# Antibody variants against RNA polymerase subunit H

The target was DNA-directed RNA polymerase subunit H from unclassified Candidatus Micrarchaeota: MVGKGFKHFLLPRVELEKNPEAILKKLKLDSVKRLPRVKAEDPSLEGIECKPGDMVRVENKNPVTGLKEEYYRVVVE

The starting antibody Fv was: VH: QVQLVQSGAEVKKPGASVKVSCKAFGYTFTDHIIHWVRQAPGQGLEWVGWIKFSSGKARYAQKFQGRVTMTRDTSISTAYMELSRLRSDDTAVYYCARNLDRDSSAPFAYWGQGTMVTVSS VL: DIQMTQSPSSVSASVGDRVTIACQASQSIDDYLNWYQQRPGKAPQLLIYKASTLQSGVPSRFSGSGSGTDFTLTINSLQPEDFATYYCQQTDSGDLTFGGGTKLEIK

Modelled complex:
């Protein structure tokens, strides 16, 4: 149970990708179906009205470099 | 064009509840979050919470936990905010607002006209 | 909660003046800062989002800058219709919070 008795600030920041076609071109992918998946009910998606097939940008801080790193996922049921 | 239309002004006594409605037009209603923001006379803006229109899941500002309930009726594209155990300092204009896109962290690009709620003896 | 402190609380200026309004966050909010204009008796209207992006239809005399904790809204060549109260808002984390507002009065 995420957040019960804890402040779960370790969840990654996730944002809806507004330009998924540009990201597919950058990644040289022909479809969002090639991306790693995330379930629509995932706690990191709480503040987004997600639909299956949406691309989301996941932002993590690299623990070694301290730099922000971005990953892409496709929302599934 | 996106439009949010709110219910009319309310006058309530302390201890009562009020339910404000916000009817949405001009977009796919299950795609977006509705926020509620209030403004006491002569005061600033205060976020009350949001509701996901698709699921009815809501998040409330900590100040309002236990007194506010947000719901929606997808068949009439309407969101509701109910505030209970009213007191005089709940007197405010209550706004509904929608994000620019489907993300709650996006700016509030569309606002209802506001609903004045007056709490007096 | 992230506290948003606006300054000044009010300012009086003349048409044609340049006005700067400050907003400070109690912790870094990166660029998750929005600016709203509220005219008397009206709902707020979005001016600027992501610290510096003008919303569609907003005149170019408005601009925003800053990141982290310190942000500014600038109005160049103030017009009579700019008489309003201005609010900043953070959307970075926690409960969404607004600054206390800056009332701009036109002389």
């Amino acid at each position: 149970m995420v957040g019960k008795g804890f402040k779960h600030f370790l969840l990654p920041r996730v944002e809806l990708e507004k330009n998924p076609e540009a990201i597919l071109k950058k990644l040289k992918l022909d479809s969002v179906k090639r991306l790693p998946r995330v379930k629509a009910e995932d706690p990191s998606l709480e503040g987004i009205e997600c639909k299956p097939g949406d691309m989301v940008r996941v932002e993590n801080k690299n623990p070694v470099t301290g730099l922000k790193e971005e990953y892409y996922r496709v929302v599934v049921e | 064009q996106v439009q949010l239309v709110q219910s009319g002004a309310e006058v309530k006594k302390p201890g009562a509840s009020v339910k404000v409605s916000c009817k949405a037009f001009g977009y796919t209603f299950t795609d977006h979050i509705i926020h509620w923001v209030r403004q006491a006379p002569g005061q600033g803006l205060e976020w009350v919470g949001w509701i996901k229109f698709s699921s009815g899941k809501a998040r409330y500002a900590q100040k309002f936990q236990g007194r506010v309930t947000m719901t929606r009726d997808t068949s009439i594209s309407t969101a509701y905010m109910e505030l209970s155990r009213l007191r005089s300092d709940d007197t405010a204009v209550y706004y509904c607002a929608r994000n620019l896109d489907r993300d709650s962290s996006a700016p509030f690009a569309y606002w209802g006209q506001g609903t004045m709620v007056t709490v007096s003896s | 909660d992230i506290q948003m402190t606006q300054s000044p609380s009010s300012v009086s200026a003349s048409v044609g003046d340049r006005v700067t309004i400050a907003c400070q966050a109690s912790q870094s909010i990166d660029d998750y800062l929005n600016w709203y204009q509220q005219r008397p008796g009206k709902a707020p209207q979005l001016l600027i989002y992501k610290a510096s992006t003008l919303q569609s239809g907003v005149p170019s005399r408005f601009s925003g800058s800053g990141s982290g904790t310190d942000f500014t809204l600038t109005i160049n060549s103030l017009q009579p219709e700019d008489f309003a109260t201005y609010y900043c808002q953070q959307t970075d984390s926690g409960d969404l919070t607004f600054g206390g507002g800056t009332k701009l009065e036109i002389k």

The site centred on the target loop from E46 to K51, held by all three heavy-chain CDR loops. Target L16, K18 and D54 also met CDR-H3, while target R13, E15 and K68 faced the light chain. Numbering is sequential along each chain. All structures and binding changes were computed predictions, not measurements.

## CDR-H2 and the acidic loop

Once heavy-chain W50R was made, the predicted interaction with the target was preserved at about the starting level. The tryptophan had rested against target E46 and G47, whereas arginine formed a salt bridge with E46, apparently an even trade. The start remained the running best.

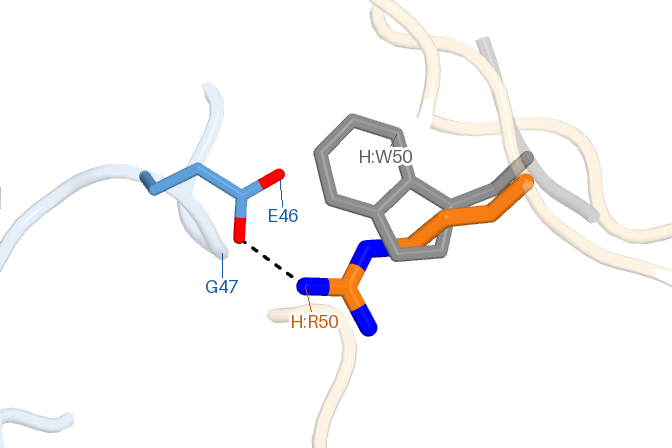
Heavy-chain W50R beside target E46 and G47, with the old side chain gray, the new one orange and target residues blue. Only one of the repeated predictions is pictured each time, with dashes for its possible hydrogen bonds; the text goes by what most predictions agree on, which may be fewer bonds.

Following heavy-chain R59Y and light-chain D92E, the antibody was predicted to bind about as strongly as before. Heavy-chain position 59 exchanged a glancing contact with target E46 for packing on target G5. Light-chain E92 kept the backbone hydrogen bond to target R13 but lost the salt bridge. New contacts elsewhere, including a bridge from heavy-chain K57 to target E46, may have compensated. Neither mutation was kept.

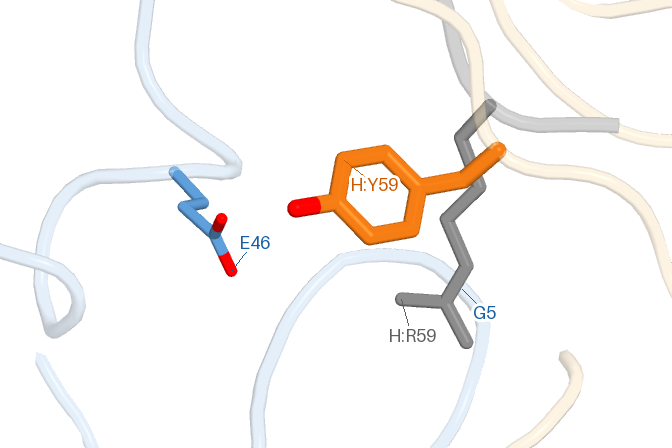
Heavy-chain R59Y with target G5 and E46.

With heavy-chain F53T, the modelled association seemed to improve. Phenylalanine had bonded to target E49 only through its backbone. Threonine kept that hydrogen bond and added another from its hydroxyl, a natural partner for a carboxylate. This variant became the running best.

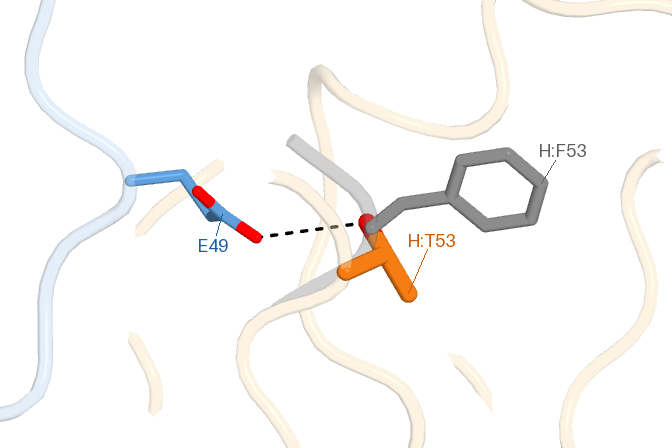
Heavy-chain F53T with target E49.

## CDR-H1 and neighbouring loops

In the heavy-chain H32M variant, the predicted hold on the target was essentially unchanged. Both residues only grazed target E49, so there was probably little to gain or lose. Histidine stayed.

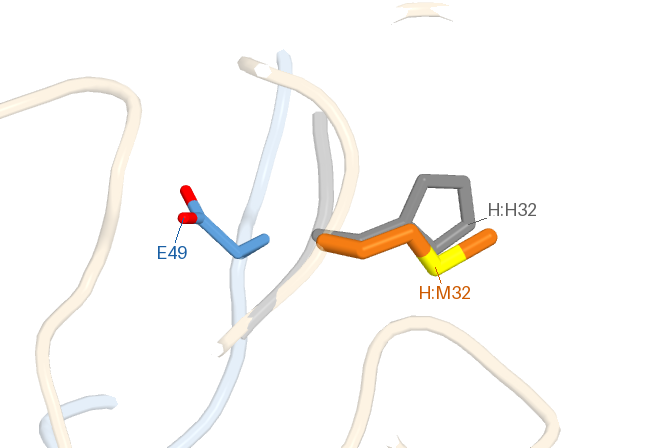
Heavy-chain H32M with target E49.

Once heavy-chain D103P and light-chain Y32F were made, the predicted interaction was severely undermined, and both were dropped. No reliable complex emerged. The aspartate had hydrogen-bonded to the backbone of target L16, and the tyrosine to target E15. Proline may have distorted CDR-H3, and phenylalanine lacks the bonding hydroxyl, but this step could not separate the two.

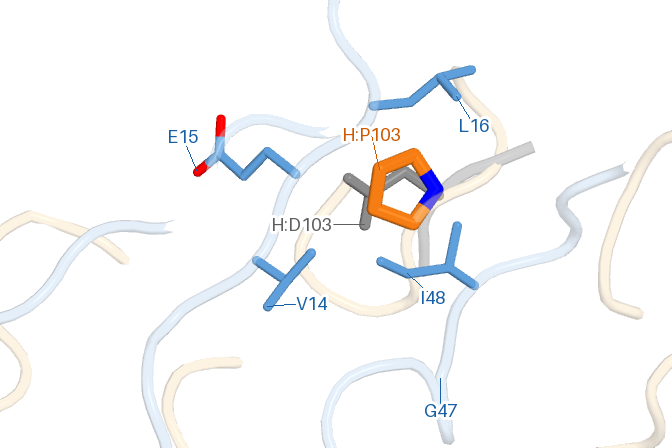
Heavy-chain D103P with target E15, L16 and I48.

Following heavy-chain I33Y, the antibody was expected to bind far more weakly and could not be placed with confidence. Isoleucine had fitted against target G47 and E49, where a long, hydroxyl-tipped ring probably lacked room. Isoleucine stayed.

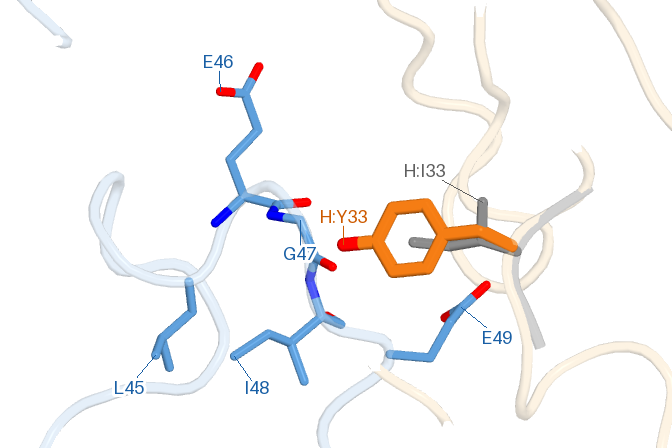
Heavy-chain I33Y laid onto the earlier design's pose, with target L45 to E49.

With heavy-chain I33F and K52R, the computed association seemed to deteriorate, and neither was kept. Phenylalanine added packing on target I48. Arginine gained a salt bridge to target E49 but lost lysine's bond to the target E46 backbone, and heavy-chain W50 lost its packing on target G47. Despite other new contacts, the larger pair may have disturbed the loop's fit.

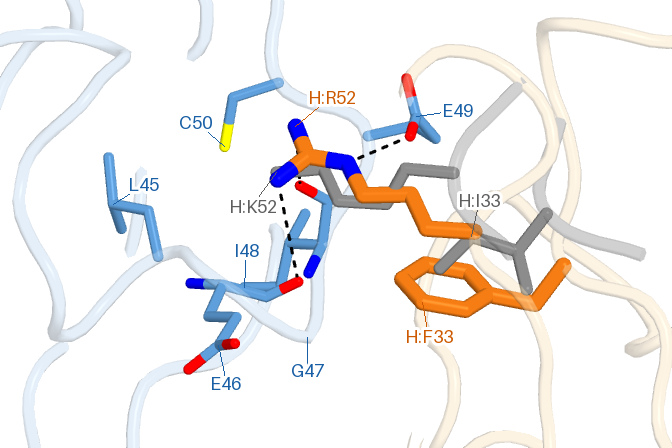
Heavy-chain K52R and I33F with target L45 to C50.

## Around target E49

In the variant with heavy-chain W50F and S54D, the predicted hold was much weaker, with no dependable binding geometry. The smaller ring may have covered target E46 and G47 less well, while aspartate replaced a hydrogen-bond donor to target E49 with a potentially repelling charge. Both were discarded.

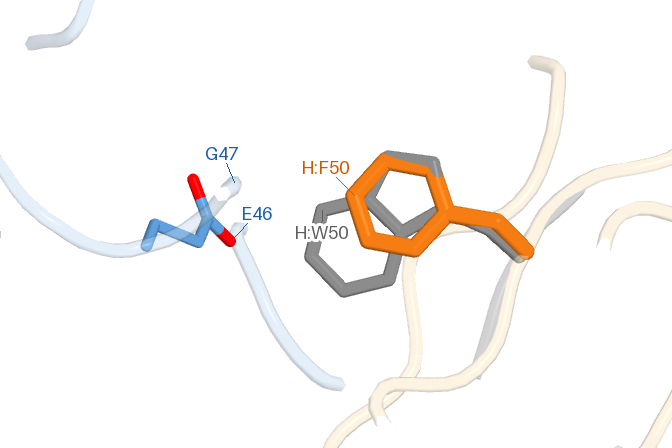
Heavy-chain W50F laid onto the earlier design's pose, with target E46 and G47.

Once heavy-chain T53I was made, the predicted interaction was roughly preserved, and threonine stayed. Isoleucine lost the side-chain bond to target E49, while heavy-chain K52 gained one to the target L45 backbone. The hydroxyl thus looked dispensable, and threonine's earlier advantage may have come partly from removing the bulky phenylalanine.

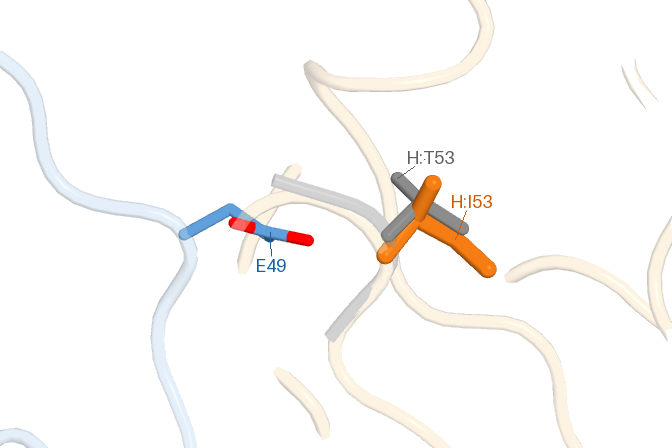
Heavy-chain T53I with target E49.

Following heavy-chain A58V and R102W, predicted binding was far weaker, and the complex was too uncertain to interpret. The alanine had made no lasting contact. The arginine had lain against target L16, E49 and K51, bonded to the E49 backbone and paired with target D54. Its loss was the likelier cause, though it was not tested alone. Neither mutation was kept.

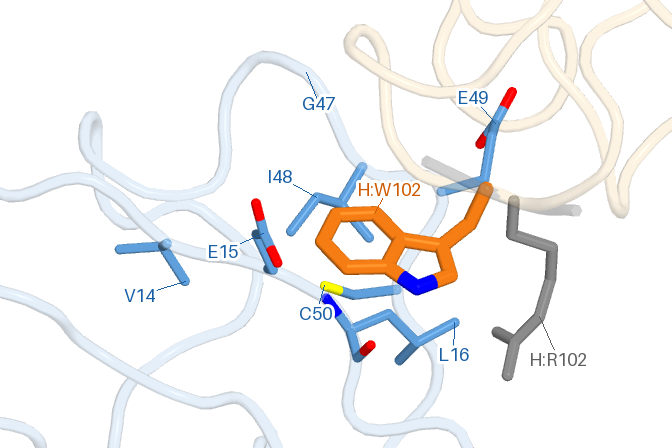
Heavy-chain R102W laid onto the earlier design's pose, near target L16 and E49.

With heavy-chain D31N and K52R, the modelled association seemed to deteriorate sharply, leaving no trustworthy pose. Asparagine removed the charge that had paired with target K51, and arginine may have fitted the backbone of target E46 and I48 less well than lysine. Both were dropped, their separate effects unknown.

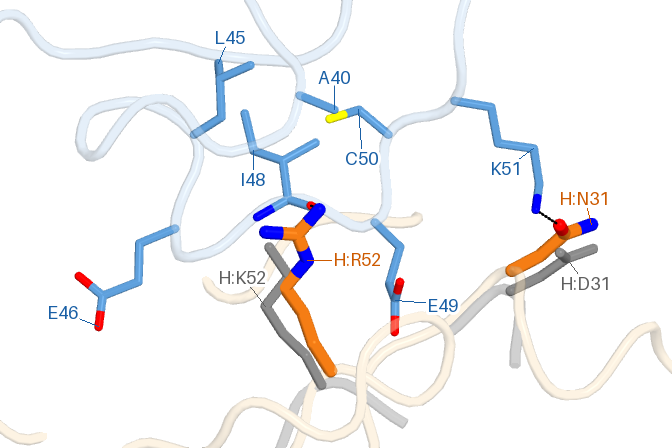
Heavy-chain K52R and D31N with target E46, I48, E49 and K51.

In the variant with heavy-chain D103S and light-chain T91S, the computed hold was about the same. Heavy-chain S103 gave up the bond to target L16 and most contact with target I48, and light-chain S91 lost a faint touch on target R13. A new salt bridge from heavy-chain R59 to target E46 may have offset this. The running best stood.

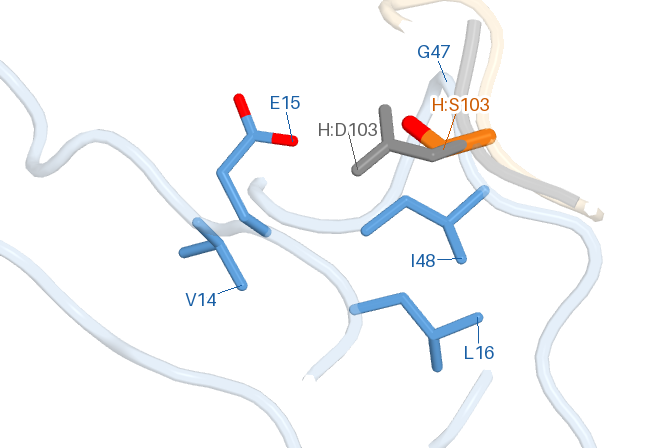
Heavy-chain D103S with target E15, L16, G47 and I48.

Once heavy-chain I33K and S54H were made, the predicted interaction was badly undermined, and no convincing arrangement remained. Lysine put a charge where isoleucine had packed, and histidine put a ring where serine had bonded to target E49. Crowding may have outweighed any attraction to the acidic loop. Both were discarded.

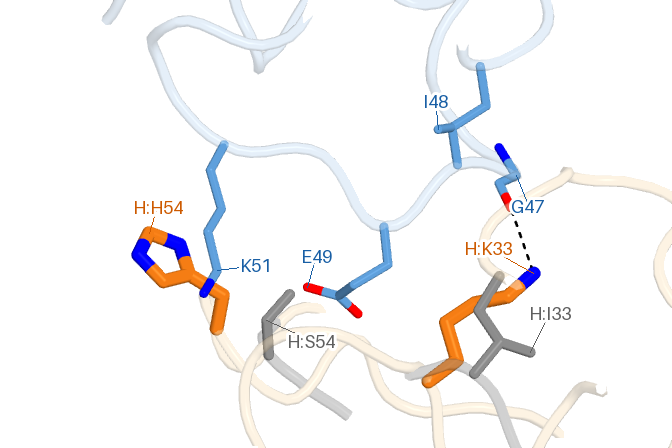
Heavy-chain I33K and S54H with target G47, I48, E49 and K51.

## CDR-H3 and the light-chain flank

Following heavy-chain A58F and D103T, the antibody was predicted to bind about as strongly as before. Phenylalanine merely brushed target E46. Threonine still packed against target I48 without bonding to target L16, again suggesting that this bond was expendable. Neither was carried forward.

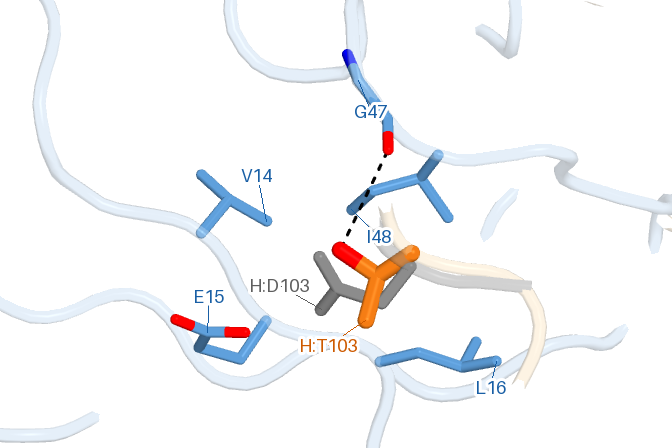
Heavy-chain D103T with target L16 and I48.

With heavy-chain A109G and light-chain D92Y, the predicted association seemed to improve, and both entered the running best. Tyrosine kept the backbone bond to target R13 and replaced the salt bridge with packing, plausibly because aromatic rings sit well against arginine. Heavy-chain position 109 made no steady contact before or after, but glycine could have helped indirectly through the shape of CDR-H3.

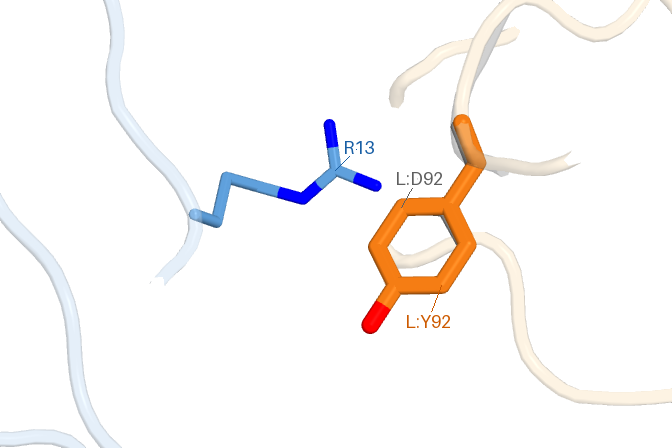
Light-chain D92Y with target R13.

In the variant with heavy-chain S104Y and light-chain D30E, the modelled hold was weaker. Tyrosine lost serine's side-chain bond to the target G47 backbone, and heavy-chain R102 stopped packing against target E49. The glutamate bridged to target K68 but, like the aspartate, sat near the similarly charged target E59. A poorer CDR-H3 fit may have outweighed the gains, and both mutations were dropped.

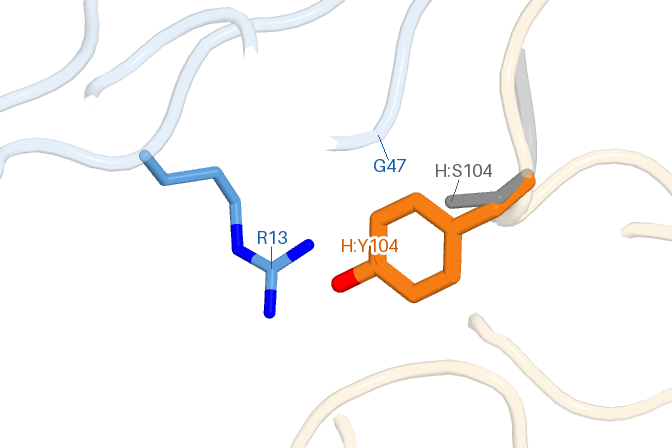
Heavy-chain S104Y with target R13 and G47.

Once heavy-chain D103M and light-chain Y32H were made, the predicted interaction was strengthened, giving a new running best. Methionine gave up the bond to the target L16 backbone and spread its packing from target I48 onto E15 and L16. Histidine only skimmed target R13 and E15, losing tyrosine's packing and hydrogen bond. A flexible nonpolar chain on this largely hydrophobic patch seemed the likelier benefit, although neither mutation was isolated.

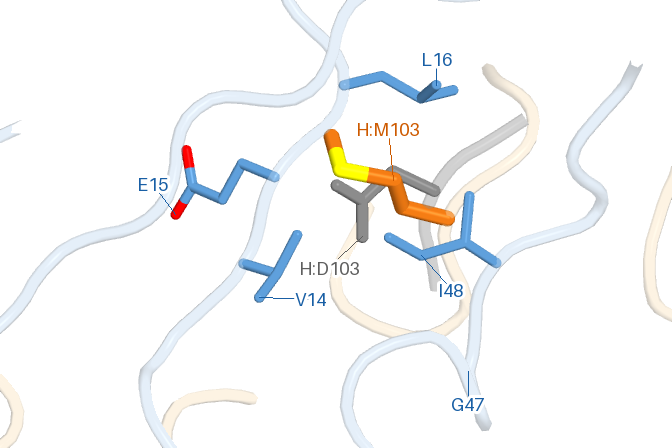
Heavy-chain D103M with target E15, L16 and I48.

## The rim at target E46

Following heavy-chain K57R and light-chain G94S, predicted binding was about as strong as before. Arginine turned a marginal contact with target E46 into a salt bridge, and heavy-chain R59 formed another there. Light-chain position 94 still made no steady contact. The contacts did not explain the lack of gain, and neither mutation was kept.

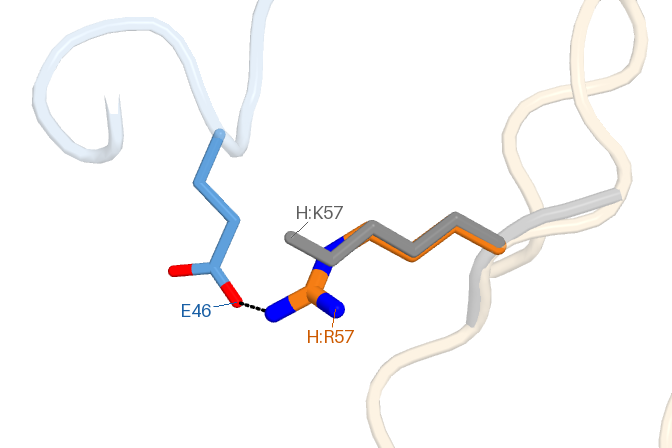
Heavy-chain K57R with target E46.

## The whole interface

The best design overall carried heavy-chain F53T, D103M and A109G with light-chain Y32H and D92Y. Its predicted binding was far better than the start's, and its interface was modelled with moderate confidence.

Its sequence was: VH: QVQLVQSGAEVKKPGASVKVSCKAFGYTFTDHIIHWVRQAPGQGLEWVGWIKTSSGKARYAQKFQGRVTMTRDTSISTAYMELSRLRSDDTAVYYCARNLDRMSSAPFGYWGQGTMVTVSS VL: DIQMTQSPSSVSASVGDRVTIACQASQSIDDHLNWYQQRPGKAPQLLIYKASTLQSGVPSRFSGSGSGTDFTLTINSLQPEDFATYYCQQTYSGDLTFGGGTKLEIK

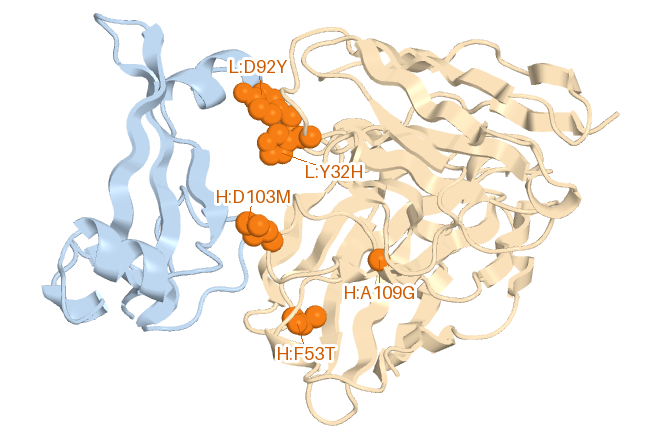
The final complex, with the target pale blue, the binder pale orange and side chains that differ from the start as orange spheres.

The predictions favored a close fit around target E46 to E49: heavy-chain I33 and W50 for packing, K52 and S104 for hydrogen bonds to the target backbone, S54 as a small donor, and a compact branched residue at 53. Around this core, the best design kept complementary charges, with heavy-chain D31, D101 and R102 facing target K51, K18 and D54, and light-chain D30 facing target K68. On the evidence of paired mutations, the predictions also favored a flexible nonpolar residue at heavy-chain 103 and an aromatic at light-chain 92.

They disfavored tyrosine at heavy-chain 33, along with pairs that replaced heavy-chain D31, I33, K52, S54, R102 or S104, or put proline at heavy-chain 103. Extra salt bridges to target E46 came with no net predicted gain.